# A helical minibinder against PTS sugar transporter subunit IIB

Our target was subunit IIB of a PTS sugar transporter from Pseudomonadota, part of the bacterial system that phosphorylates sugars as it imports them. The site was a methionine-rich patch of helices and loops, with exposed backbone available for hydrogen bonding.

The target sequence: MKKIFLCCAAGMSTSMVMNKMKQAAAAQGIAVDIIAVSMDDFERTLPNYDCCLLGPQIKYKFEEFNKKAAAVGKRVAVIDSMDYGMMRGDKILAAALALLDEPSLNK

The starting binder: GFIERIIRALKIDLKFYRDIAKESNPSNREKIAYFKDMAKMFAHMIEIFEHGRDDFTPADKSWLREALQ

This is the structural model for those sequences.
């Protein structure tokens, strides 16, 4: 099971994006665990999840959060603003899955 | 409280949709119209919550129900 968490600026649309991603995963027969958390929860959430997607409103956190994730062998990406605004759950899910398929940076 | 937190969250979405509508390539008229409609929806929801009115459109109610699941 793939475990993905969204770290967003606590807008109402974060829940909609998460739901659209879950719908896309179900349509593709992909087993996923997707949750959404605030910035304050990033560090305590990271150990239990495979990767993190950042909402575009907090992309200024990318350098900090990616460094922390890389230290434990995990990846972070910023959600494309157009995909987020259009609530393209399939494209956002695909971006998360692509993170999980990337070769290890330590090799 | 709870209502104030909802209003703050809606304002975050309102700002995002206004910004992306403004920043989009003008040739993307359909996408810009959608972003502006979303901004109008969030502005309308904020008005309702701030003034205590209960005149949500069916579309607003549907969106809120899904977002709050």
């Amino acid at each position: 099971m793939k475990k993905i968490f969204l770290c967003c600026a606590a807008g109402m649309s974060t829940s909609m994006v998460m739901n659209k991603m879950k719908q896309a995963a179900a349509a593709q027969g992909i087993a996923v665990d997707i949750i959404a958390v605030s910035m304050d929860d990033f560090e305590r959430t990271l150990p239990n999840y495979d990767c993190c997607l950042l909402g575009p409103q907090i992309k200024y956190k990318f350098e900090e959060f990616n460094k922390k994730a890389a230290a434990v062998g995990k990846r972070v990406a910023v959600i494309d603003s157009m995909d987020y605004g259009m609530m393209r759950g399939d494209k956002i899910l695909a971006a998360a899955l692509a993170l999980l398929d990337e070769p290890s940076l330590n090799k | 409280g709870f209502i104030e937190r909802i209003i703050r969250a809606l304002k975050i979405d309102l700002k995002f949709y206004r910004d992306i509508a403004k920043e989009s390539n003008p040739s993307n008229r359909e996408k810009i119209a959608y972003f502006k409609d979303m901004a109008k929806m969030f502005a309308h929801m904020i008005e309702i919550f701030e003034h205590g009115r209960d005149d949500f459109t069916p579309a607003d109610k549907s969106w809120l129900r899904e977002a709050l699941q």

Every structure and outcome here was predicted, with no measured affinities behind them.

Let's get oriented. The binder had three helices. The first ran from the target's Gly11, Met12 and Ser13 across to its Ser81 and Gly85. The second met the target's Met82 and Met86, and the third covered its Met12 and Met16. Each round mutated the best design so far, which we'll call the baseline.

## Round 1: F35Q

With F35Q, in the binder's second helix, predicted affinity decreased sharply. Phe35 had rested against the target's Met82, Gly85 and Met86, and the glutamine variant could not be placed reliably. A polar amide was probably a poor substitute for a ring among methionines. We kept Phe35.

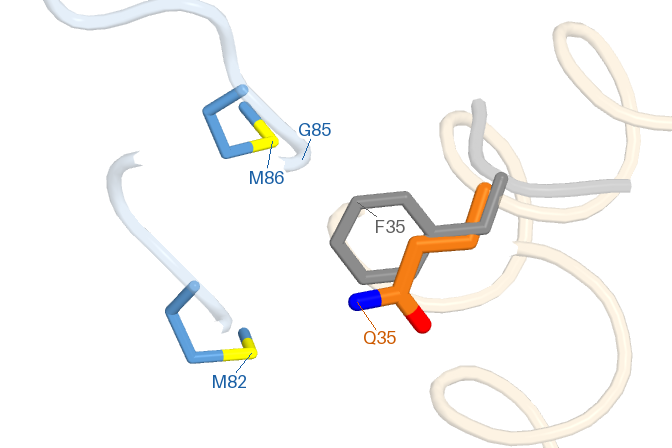
F35Q overlaid on the earlier pose, with the old side chain in gray, the new one in orange, and target Met82, Gly85 and Met86 in blue. Each close-up shows one of several predicted models, with close polar atoms joined by dashes; a bond that most other predictions lack is treated as absent in the text.

## Round 2: F16I

F16I, in the first helix, badly underperformed the baseline in silico. Phe16 had reached the target's Pro56, Gln57, Tyr84 and Gly85, while isoleucine left the binding mode uncertain. Both side chains are hydrophobic, so bridging those two stretches of target seemed to depend on the ring's size and flatness. Phe16 stayed.

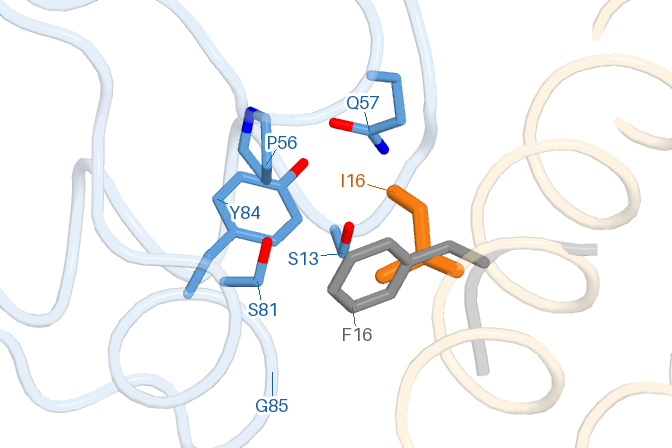
F16I overlaid on the earlier pose, near target Pro56, Gln57, Tyr84 and Gly85.

## Round 3: S24T

The loop variant S24T was expected to be a stronger binder, and it became the baseline. Serine and threonine both only grazed the target's Met82, so the contacts did not explain the gain.

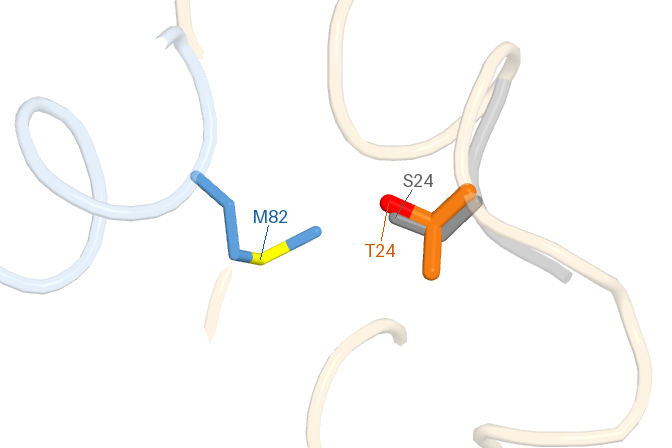
S24T beside target Met82.

## Round 4: F35V

F35V brought a large decrease in predicted affinity and was dropped. In place of the ring's contacts with target Met82, Gly85 and Met86, we got no dependable complex. Think back to glutamine: a polar and a small hydrophobic replacement had now both fared poorly, suggesting a need for nonpolar bulk at this second-helix position.

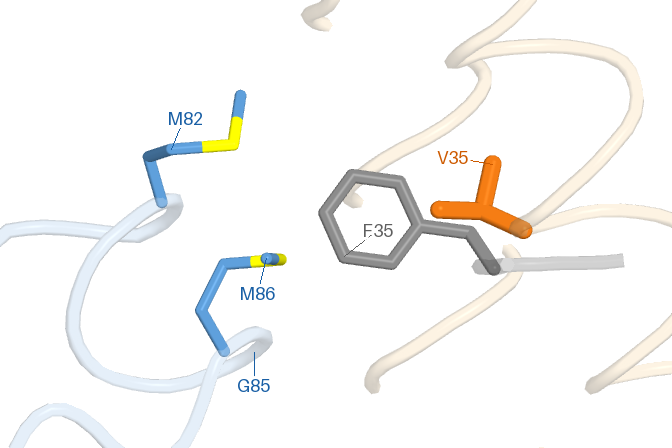
F35V superimposed on the earlier pose, with target Met82, Gly85 and Met86.

## Round 5: I20F

I20F, in the first helix, was expected to make a far weaker binder. Ile20 had sat against the target around Ser81 and Met82, whereas the phenylalanine variant found no convincing fit. The larger, rigid ring may have crowded this spot. The baseline held.

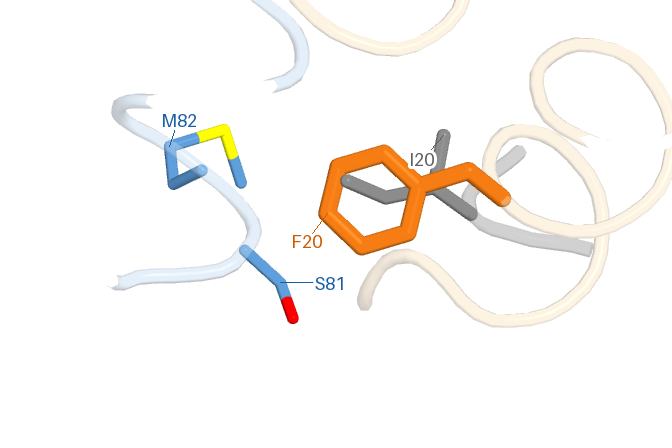
I20F with target Ser81 and Met82.

## Round 6: I20A

Predicted affinity decreased with I20A. Alanine gave up isoleucine's packing on target Ser81 and Met82, and a new hydrogen bond from the binder's Tyr34 to the target's Gly85 backbone apparently did not compensate. Taken with phenylalanine, this pointed to a medium-sized space, where too much bulk cost more than too little. Ile20 remained.

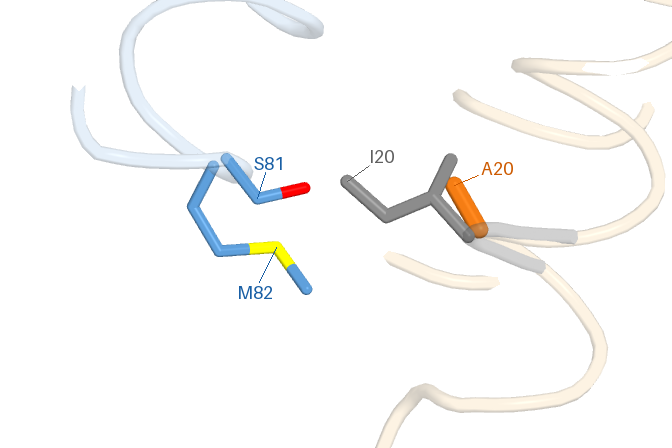
I20A with target Ser81 and Met82.

## Round 7: D13Q

D13Q, in the first helix, underperformed by a wide margin in silico. Consider how much Asp13 had been doing: it nestled against target Gly11, Met12 and Ser13, hydrogen bonding to the backbone of Met12 and Ser13 and to the serine's side chain. Glutamine gave no trustworthy placement. A short carboxylate suits backbone NH groups at the start of a helix, and a longer, neutral amide probably could not imitate it. We retained Asp13.

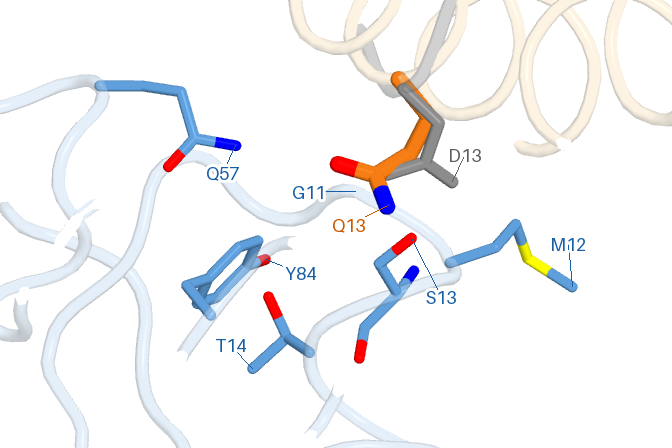
D13Q overlaid on the earlier pose, around target Gly11, Met12, Ser13 and Thr14.

## Round 8: L10W

L10W, also in the first helix, decreased predicted affinity steeply and was discarded. Leu10 had leaned on the target's Met12, but with tryptophan the complex became uncertain. The indole was plausibly too large for the space.

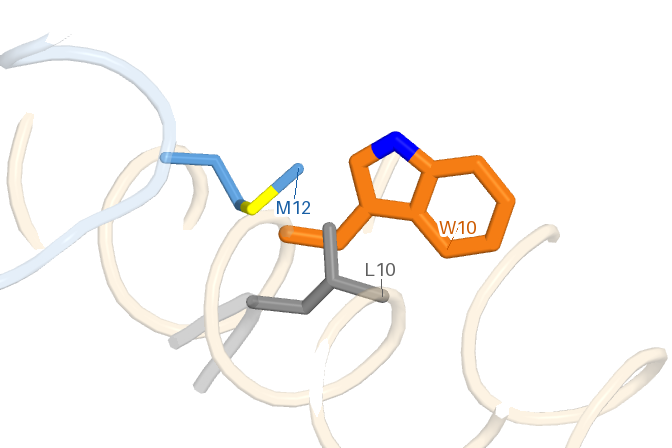
L10W superimposed on the earlier pose, beside target Met12.

## Round 9: W63F

W63F, in the third helix, outperformed the baseline in silico and was carried forward with S24T. Tryptophan had touched target Met12, Ser13, Met16 and Met87, while phenylalanine kept just Met12 and Met16. Notice that the prediction improved as the footprint shrank. Perhaps the smaller ring settled more comfortably against those methionines.

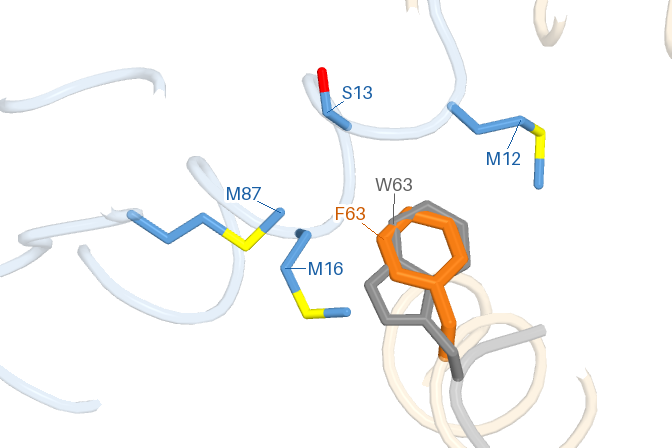
W63F among target Met12, Ser13, Met16 and Met87.

## Round 10: K31S

K31S, in the second helix, left predicted affinity essentially unchanged. Lys31 had held a positive charge near the target's Arg88. Serine removed that charge and only brushed target Met82 and Met86. Any relief from repulsion seemed too small to register, so the mutation was not adopted in this round.

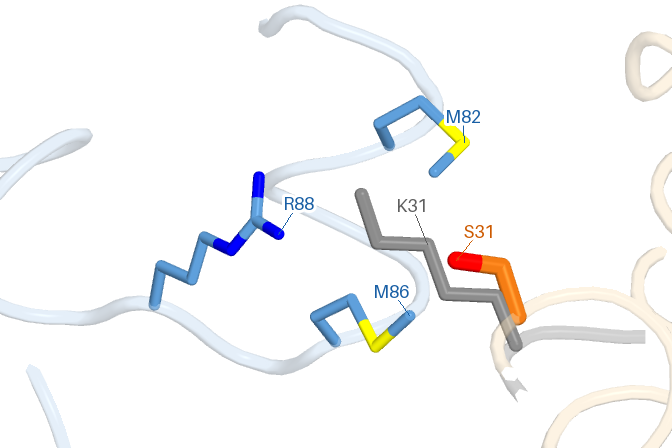
K31S near target Met82, Met86 and Arg88.

## Round 11: N28D and A33E

Together, N28D in the loop and A33E in the second helix performed on a par with the baseline in silico. Neither position had a lasting target contact before or after, which may be why the added negative charge mattered little. Neither mutation was kept.

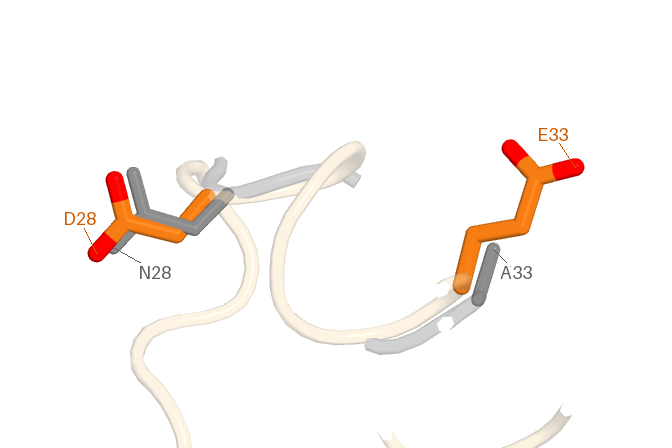
N28D and A33E, with no target residue close enough to draw.

## Round 12: K31S and E47D

Predicted affinity increased with K31S and E47D, both in the second helix, and the pair joined the baseline. Ser31 again removed the charge near target Arg88 and skimmed Met82 and Met86. Binder position 47 made no consistent target contact as either acid. Since K31S alone had been neutral, the gain presumably involved E47D, by itself or in combination, though the contacts did not show how.

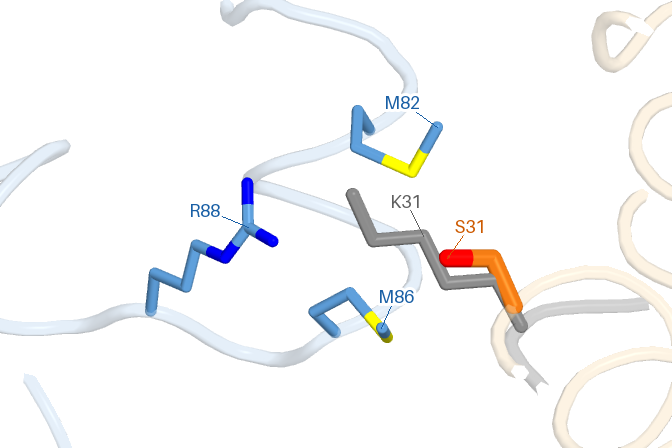
K31S with target Met82, Met86 and Arg88.

## Round 13: L10I

The L10I variant was expected to be a weaker binder. Where leucine had packed against the target's Met12, isoleucine hardly reached it. These residues are isomers, so shape was the likely issue: branching nearer the backbone leaves less bulk at the tip. Leu10 stayed.

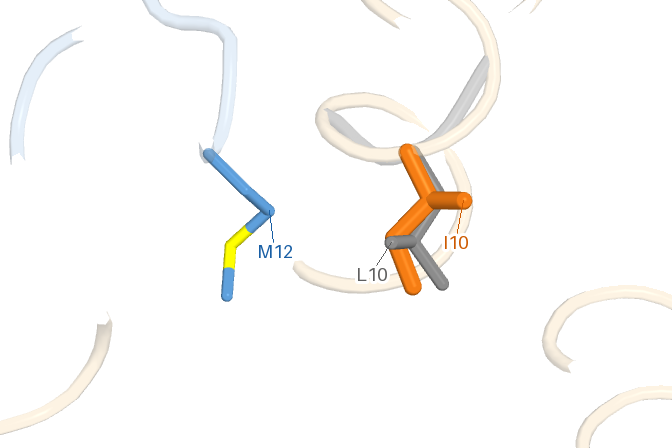
L10I beside target Met12.

## Round 14: I12V

I12V, in the first helix, made no appreciable difference to predicted affinity. Valine preserved isoleucine's contacts with the target's Ala9 and Gly11, suggesting that the extra carbon was dispensable against this loop. With no gain, we kept Ile12.

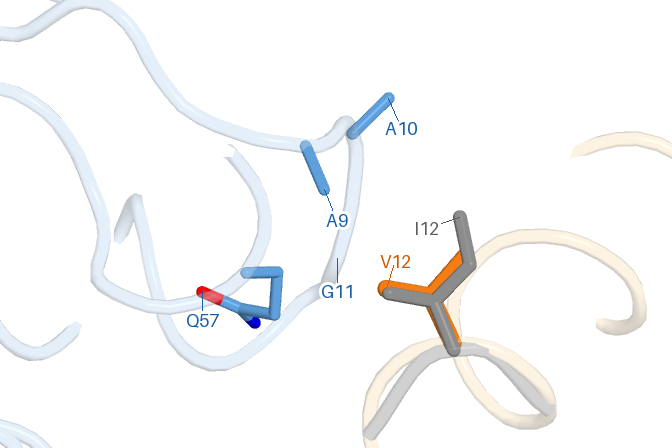
I12V near target Ala9, Ala10, Gly11 and Gln57.

## Round 15: Y17F

Y17F, in the first helix, roughly matched the baseline in silico. The ring still lay against the target's Gly85, but the hydroxyl's hydrogen bond to that backbone was gone. Meanwhile, the binder's Tyr34 gained a bond to the same residue's backbone, possibly covering the loss. Tyr17 remained.

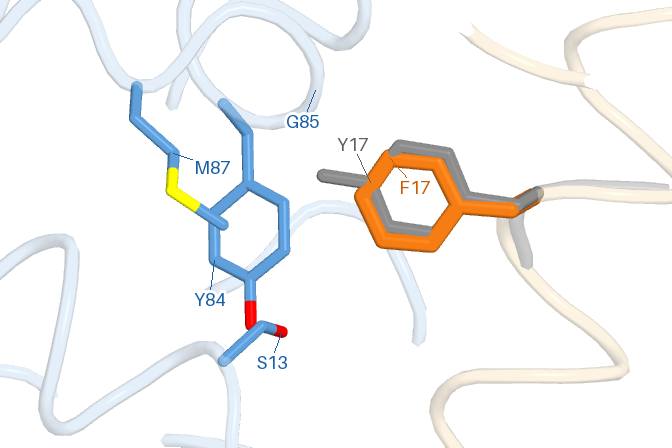
Y17F with target Ser13, Tyr84, Gly85 and Met87.

## Round 16: Y17T and E66Y

Combining Y17T in the first helix with E66Y in the third greatly decreased predicted affinity. Thr17 lost both the packing and the hydrogen bond at target Gly85. Tyr66 kept glutamate's contact with target Met16 and its backbone-mediated bond to Asn19, while adding packing on Lys20 and Gln23 and a hydrogen bond to Gln23. The binder's Ile12 also shifted from target Ala9 to Ala10.

Losing the ring at position 17 was a plausible cause, but the two mutations were not tested separately. Both were dropped.

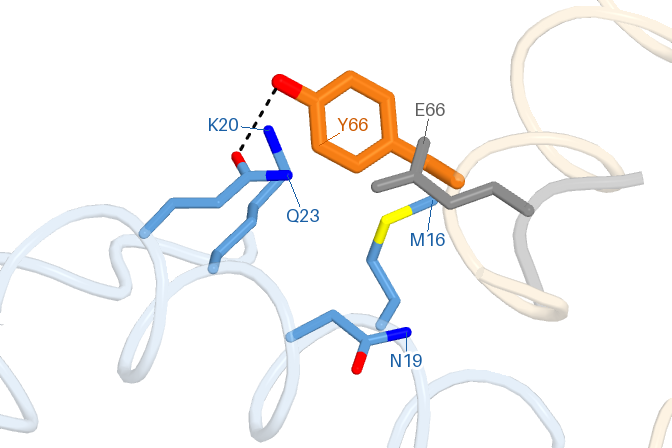
E66Y near target Met16, Asn19, Lys20 and Gln23.

## Round 17: F42D

F42D, in the second helix, was expected to give a much weaker binder. Phe42 had only glanced off the target's Ser13, and aspartate made no stable contact. The binder's Ala9 gained a backbone-to-backbone hydrogen bond with target Met12, and its Ala67 gained packing there, so the interface offered little explanation. A charge in place of this ring may have disturbed the binder's own core. We kept Phe42.

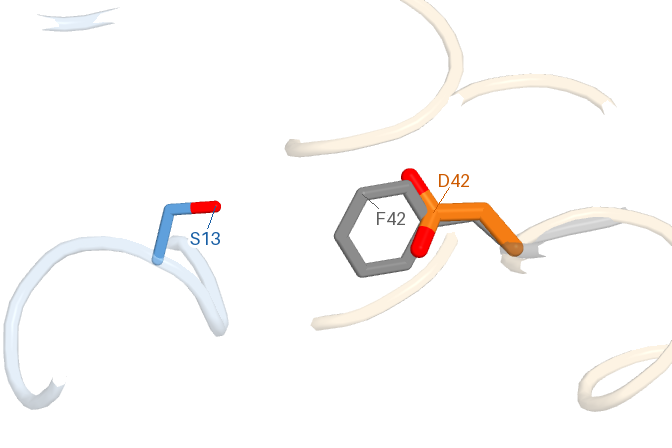
F42D with target Ser13.

## Round 18: L10R

L10R severely underperformed in silico, leaving the baseline unchanged. Leucine's contact with the target's Met12 gave way to an unreliable complex, probably because a long, charged side chain suited that nonpolar spot poorly. Along with tryptophan and isoleucine, this suggested a position selective for size, shape and hydrophobicity.

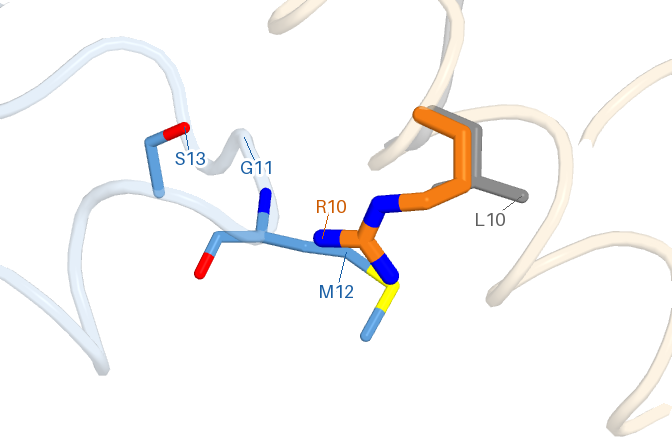
L10R overlaid on the earlier pose, near target Gly11, Met12 and Ser13.

## What this target asked of a binder

The best design overall came from round 12 and carried S24T, K31S, E47D and W63F. It was expected to be a far stronger binder than the start, and its interface was modelled with confidence.

Its sequence: GFIERIIRALKIDLKFYRDIAKETNPSNRESIAYFKDMAKMFAHMIDIFEHGRDDFTPADKSFLREALQ

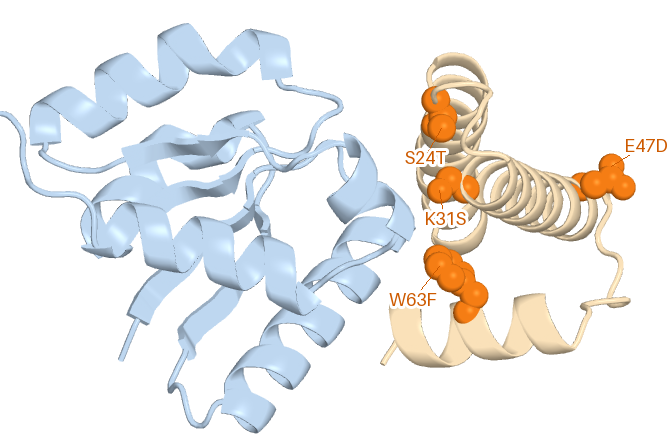
The final complex, with the target in pale blue, the binder in pale orange, and side chains that differ from the start as orange spheres.

So what should we take away? Around the target's Gly11, Met12 and Ser13, the predictions favored a short hydrogen-bonding carboxylate, the binder's Asp13, with well-fitted hydrophobic neighbors. That meant leucine at binder position 10, and phenylalanine over tryptophan at 63, against target Met12 and Met16. Binder position 12 accepted isoleucine or valine.

Around the target's Gly85, they favored aromatic rings at binder positions 16 and 35, and probably 17, where the hydroxyl was optional. Nearby, position 20 did best with a medium-sized isoleucine. Outside the main contacts, they preferred the binder's Thr24 and the pairing of Ser31 with Asp47, for reasons that remained unclear.

The predictions argued against shrinking the binder's Phe16, Ile20 or Phe35, forcing large rings into positions 10 or 20, exchanging Asp13 for a longer amide, and putting a charge in place of Leu10 or Phe42.